# Designing a minibinder for the molybdopterin synthase catalytic subunit

The target is the molybdopterin synthase catalytic subunit from Pseudomonadota.

Target sequence: MNAPAASQRTDIRVQQADFDLSQELAALRAGDGRVGAVVSFVGTVRDLNEGAQVTEMELEHYPGMTEKALEDIVAQARARWPLYGVLVIHRVGPLQPLDQIVLVACSSAHRGEAFAACEFIMDYLKTDAPFWKKEQTPNGARWVDARSSDDSAKQKWANS

Starting binder sequence: GRLEFYRLPVELDSGRTVWAHTIVLEDPDAPIDDWRVVEAAIRLPGGIVQFVFDPATTTLADAKRVIARQ

All structures and effects on binding described here come from computational prediction, not from laboratory measurement.

1. What does I48Y do to the starting binder, the first baseline? Result: The candidate is inferior by the score. Ile48, on the binder's fourth strand, rests against target Tyr62 and Trp132, whereas with tyrosine the binder cannot be placed reliably. A compact aliphatic side chain may fit beside these two rings better than another ring does.

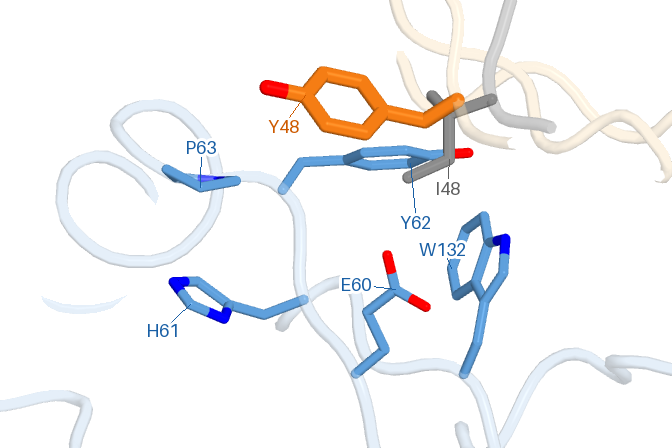
I48Y is shown with the old side chain gray, the new one orange and target residues, including Tyr62 and Trp132, blue. Each close-up shows one of several predicted models, with close polar atoms joined by dashes; some don't hold up in repeat predictions, and the text doesn't count them.

2. How does E39I, on the third strand, compare with the baseline? Result: By the score, it is inferior. Binder Glu39 lies against target Met65, which might seem a natural partner for isoleucine. Yet no dependable complex is predicted, so the position may need glutamate's charge or its unbranched shape.

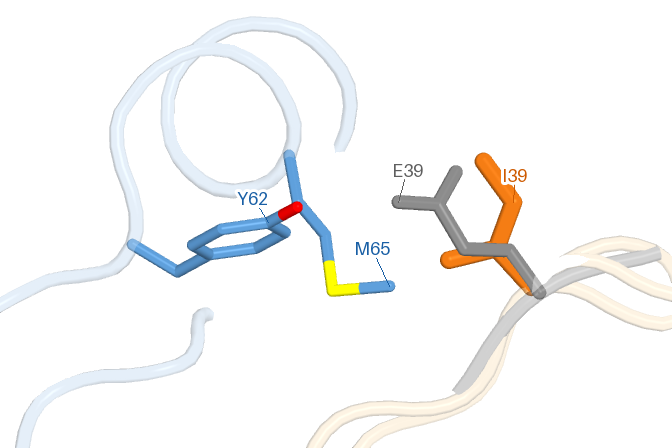
E39I is overlaid on the baseline's pose beside target Tyr62 and Met65.

3. What about E39M at the same position? Result: This candidate is also inferior, and Glu39 stays. Methionine is flexible and unbranched, but the binder's placement is again uncertain, leaving no contact with target Met65 to assess. Shape alone seems an unlikely explanation, which points toward the lost carboxylate.

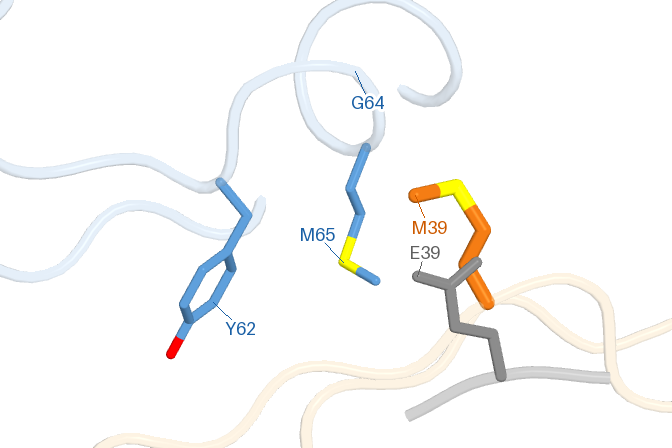
E39M appears with target Tyr62, Gly64 and Met65.

4. What follows from Q50G, on the fourth strand? Result: The candidate is far superior by the score and becomes the baseline. Binder Gln50 hydrogen-bonds to target Tyr62 and presses against it, while glycine hardly reaches it. Elsewhere, binder Arg7 gains contact with target Ala146, and binder Glu4 no longer sits close to the like-charged target Asp72. Removing the side chain may let the sheet settle into a position worth more than the hydrogen bond.

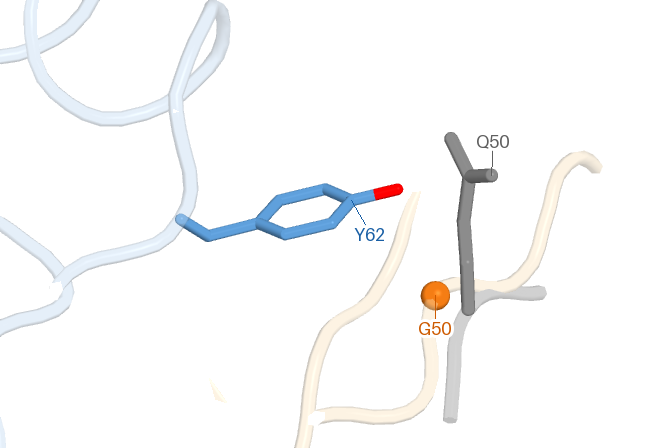
Q50G is shown next to target Tyr62.

5. How does E39Y fare on this baseline? Result: It is far inferior by the score. Binder Glu39 now forms a salt bridge with target Lys68 as well as touching Met65, and the tyrosine version yields no trustworthy arrangement. Three uncharged, more hydrophobic replacements have lost ground, suggesting that an acid suits this site.

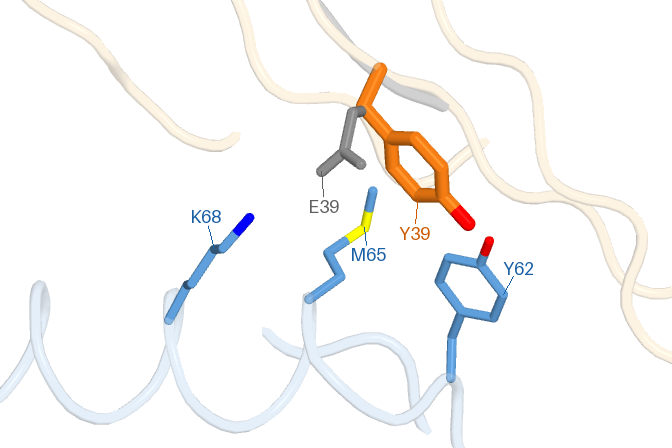
E39Y is laid onto the baseline's pose near target Tyr62, Met65 and Lys68.

6. What happens with R2Q/R7T, which replaces two arginines? Result: The pair is far inferior, and the binder's position becomes uncertain. In the baseline, the binder's loop residue Arg2 has no consistent partner, while Arg7, on the first strand, lies against target Thr127 and Ala146 and pairs with Asp151. Threonine lacks both the reach and the charge for that role, making R7T the likelier cause, though the changes are not tested separately.

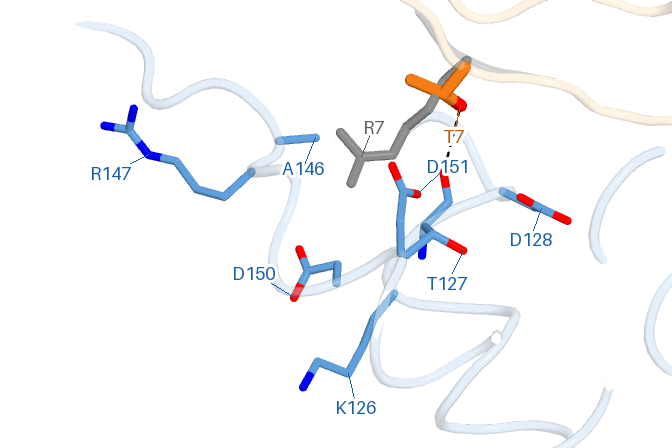
R7T is shown among target residues including Thr127, Ala146 and Asp151.

7. Where does R7W/R43P rank? Result: The score marks it as far inferior, and no reliable complex emerges. The changes remove two salt bridges, from binder Arg7 to target Asp151 and from binder Arg43 to target Glu60. Arg43 also lies against target Trp132 and Trp143, and proline may distort the third strand because it cannot donate a backbone hydrogen bond. Either change, or both, could be responsible.

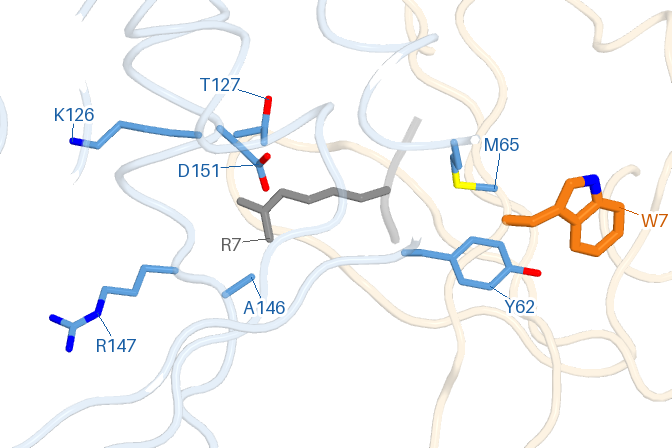
R7W is superimposed on the baseline's pose, with target residues including Thr127, Ala146 and Asp151.

8. What is the effect of I42E, on the third strand? Result: This candidate is far inferior by the score. Binder Ile42 only grazes target Trp132, yet with glutamate the prediction finds no convincing placement. So slight a contact does not explain the loss. Isoleucine may instead support the binder's own fold, in a place where charge is poorly tolerated.

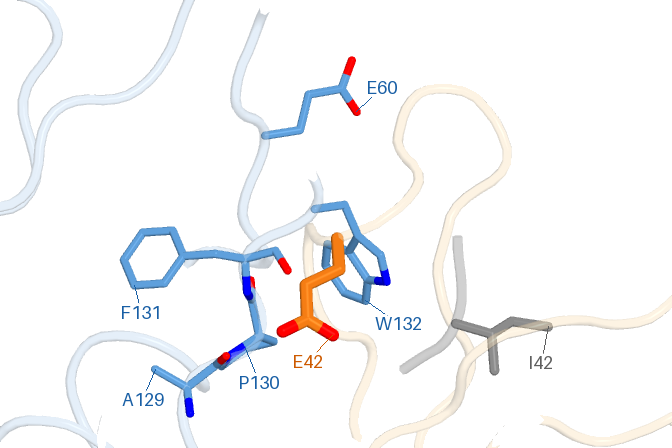
I42E is overlaid on the baseline's pose near target Pro130, Phe131 and Trp132.

9. How does I48H compare? Result: It is inferior by the score, so Ile48 remains. Histidine keeps the contacts with target Tyr62 and Trp132, while Trp132 gains a contact with binder Ala41 and loses one with binder His21. Together with the tyrosine candidate, this suggests that a polar ring fits here less well than isoleucine, even when it touches the same partners.

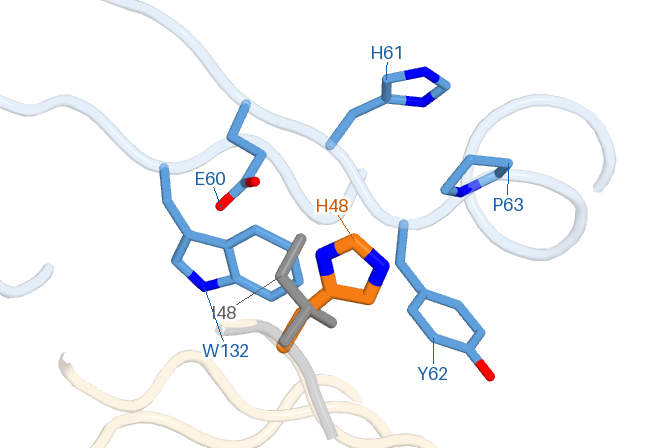
I48H appears with target residues including Tyr62 and Trp132.

10. What does E4R/T22F bring? Result: Superior by the score, it becomes the baseline. Binder Glu4 has no lasting contact, whereas Arg4 forms a salt bridge with target Asp72 and leans on Gln76. Binder position 22 makes no steady contact with either side chain. Binder Phe5 also trades target Asp128 for Met65, and binder Glu39 loses its bridge to target Lys68. The new charge pair is a plausible source of the gain, but Phe22 could contribute through the fold.

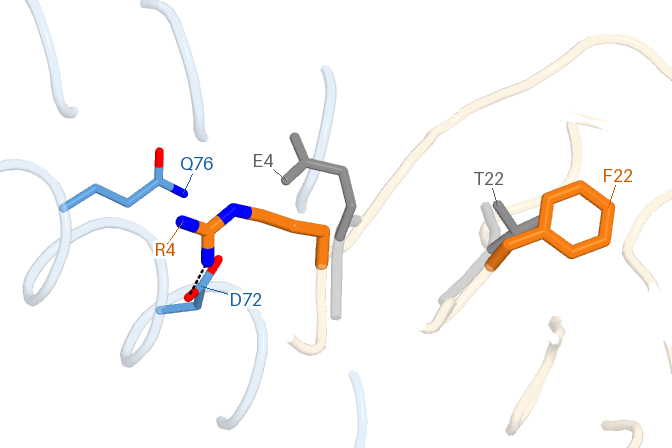
E4R/T22F is shown with target Asp72 and Gln76.

11. What comes of G50E? Result: The candidate is inferior, and Gly50 is kept. Glutamate restores the hydrogen bond and close contact with target Tyr62 that glutamine makes in the starting binder. Both rank below glycine, which suggests that room for the target's ring matters more here than a bond to it.

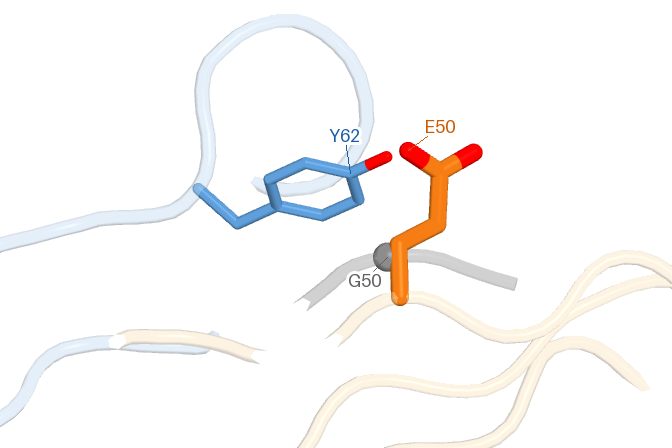
G50E is drawn beside target Tyr62.

12. How does Y6K, on the first strand, turn out? Result: It is superior by the score and is carried forward. Binder Tyr6 has no consistent target contact, and lysine only brushes target Asp128. A positive charge near that acid could help, as could removing the ring, but the contacts do not settle the reason.

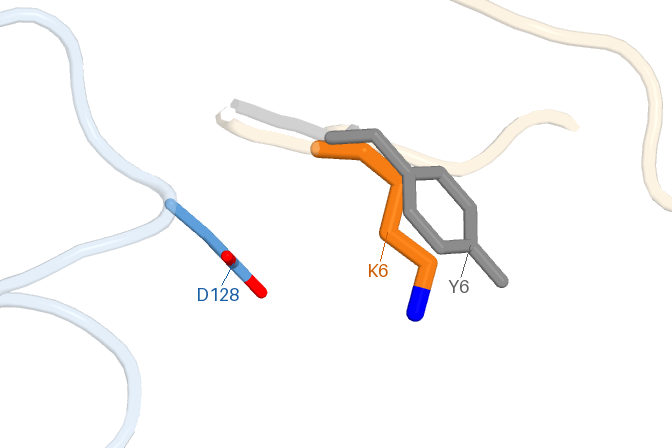
Y6K is shown near target Asp128.

13. What does W19Y do on the second strand? Result: The candidate is about level by the score, and the baseline keeps Trp19. Both side chains rest on target Ala146. That small hydrophobic contact appears to be served about equally by either aromatic residue.

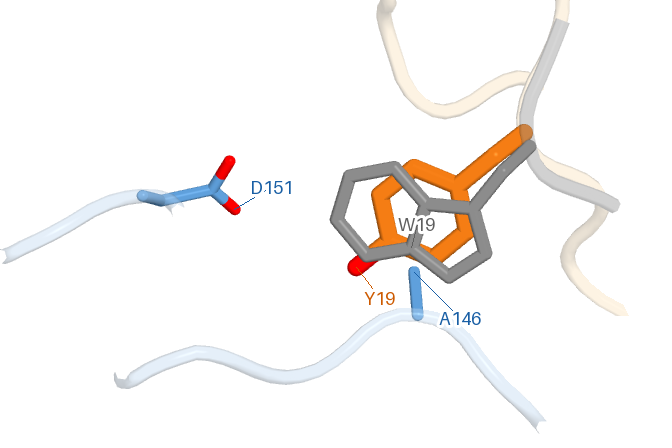
W19Y appears with target Ala146 and Asp151.

14. Where does K6M stand? Result: By the score it is comparable to the baseline, which retains Lys6. Methionine, like lysine, scarcely touches target Asp128, so the advantage over tyrosine may come from a slender, flexible side chain more than from charge. Binder Arg4 loses its contacts with target Asp72 and Gln76, and binder Phe5 loses target Met65, without an evident net cost.

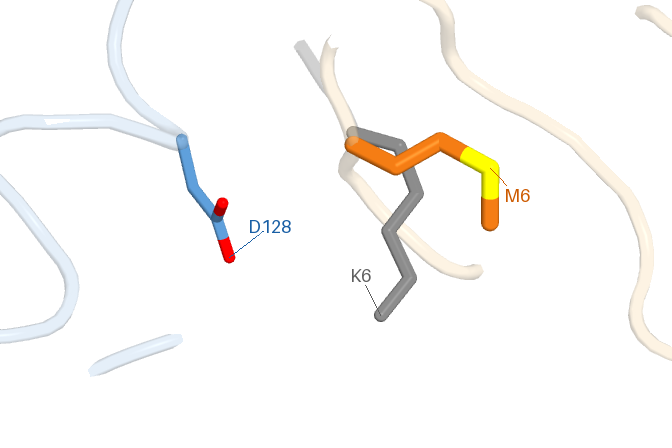
K6M is drawn next to target Asp128.

15. What is the outcome of R43Y? Result: It is far inferior by the score. Tyrosine still lies against target Trp132 and Trp143 but cannot form arginine's salt bridge with target Glu60. Binder Arg4 also loses target Gln76, and binder Trp19 loses target Ala146. Arginine probably suits this site because its flat, charged tip can meet aromatic rings and an acid at once, a reading consistent with the proline candidate.

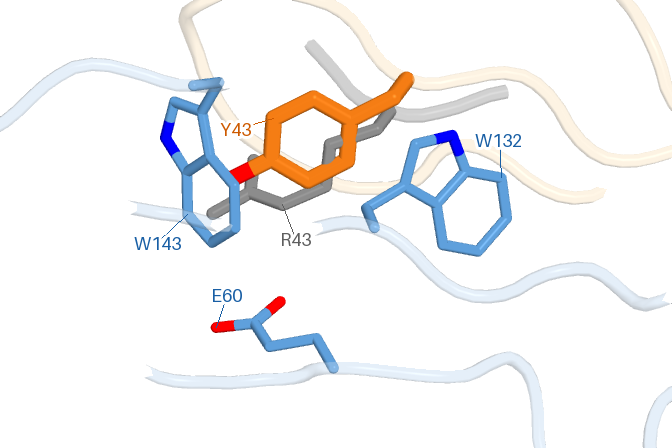
R43Y is shown with target Glu60, Trp132 and Trp143.

16. How does R4H fare? Result: The score places it as inferior, and Arg4 stays. Arginine pairs with target Asp72 and touches Gln76, while the shorter, mostly neutral histidine only skims Asp72. Length and positive charge appear useful, although K6M loses the same contacts without penalty, so the bridge may not be the whole explanation.

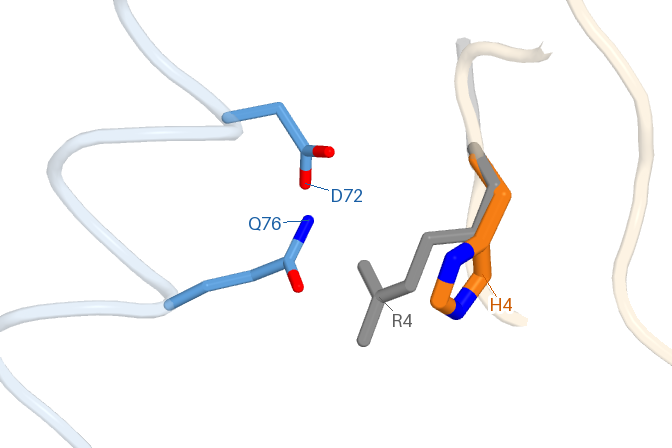
R4H appears beside target Asp72 and Gln76.

17. What happens with I23A, on the second strand? Result: The candidate is superior by the score and becomes the baseline. Binder Ile23 presses on target Met65, which alanine hardly touches. Met65 now meets binder His21 and loses contact with binder Ala41. As at position 50, a smaller side chain may let a target residue sit more comfortably against the sheet.

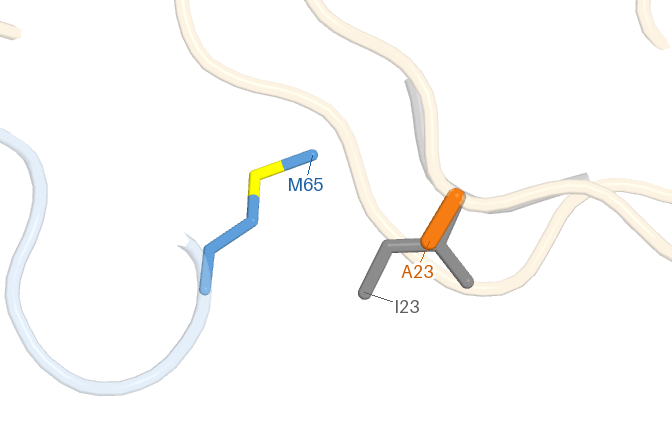
I23A is shown next to target Met65.

The best design overall carries E4R/Y6K/T22F/I23A/Q50G. It is far superior to the starting binder by the score, and its interface is predicted with confidence.

Final binder sequence: GRLRFKRLPVELDSGRTVWAHFAVLEDPDAPIDDWRVVEAAIRLPGGIVGFVFDPATTTLADAKRVIARQ

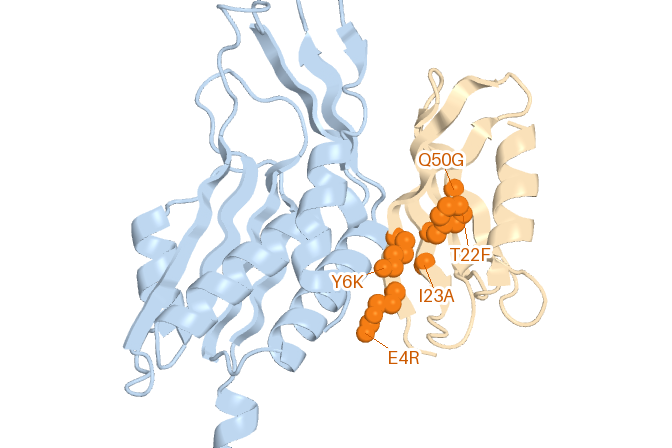
The whole final complex has the target in pale blue and the binder in pale orange, with side chains that differ from the start as orange spheres.

The predictions favor a binder sheet that covers the target's Tyr62, Met65 and Trp132 and reaches nearby acids with arginines. Binder Arg43 has the clearest support, pairing with target Glu60 while lying against two tryptophans. Binder Arg4 meets target Asp72, and binder Arg7 meets target Asp151, though Arg7 is changed only in combination. Binder position 48 favors isoleucine, position 39 favors glutamate, and position 19 accepts tryptophan or tyrosine. Binder Phe5 covers the target helix from Met65 to Asp72, binder His21 touches target Met65, Ala129, Pro130 and Trp132, and binder Ala41 rests on target Tyr62, but no alternatives are tried at these three positions.

The predictions also favor leaving room, with glycine at binder position 50 and alanine at 23, and they prefer a flexible side chain to tyrosine at 6. They disfavor polar rings at 48, hydrophobic replacements at 39, an acid at 42, loss of the interface arginines, and glutamine or glutamate at 50, even though both offer a hydrogen bond to the target.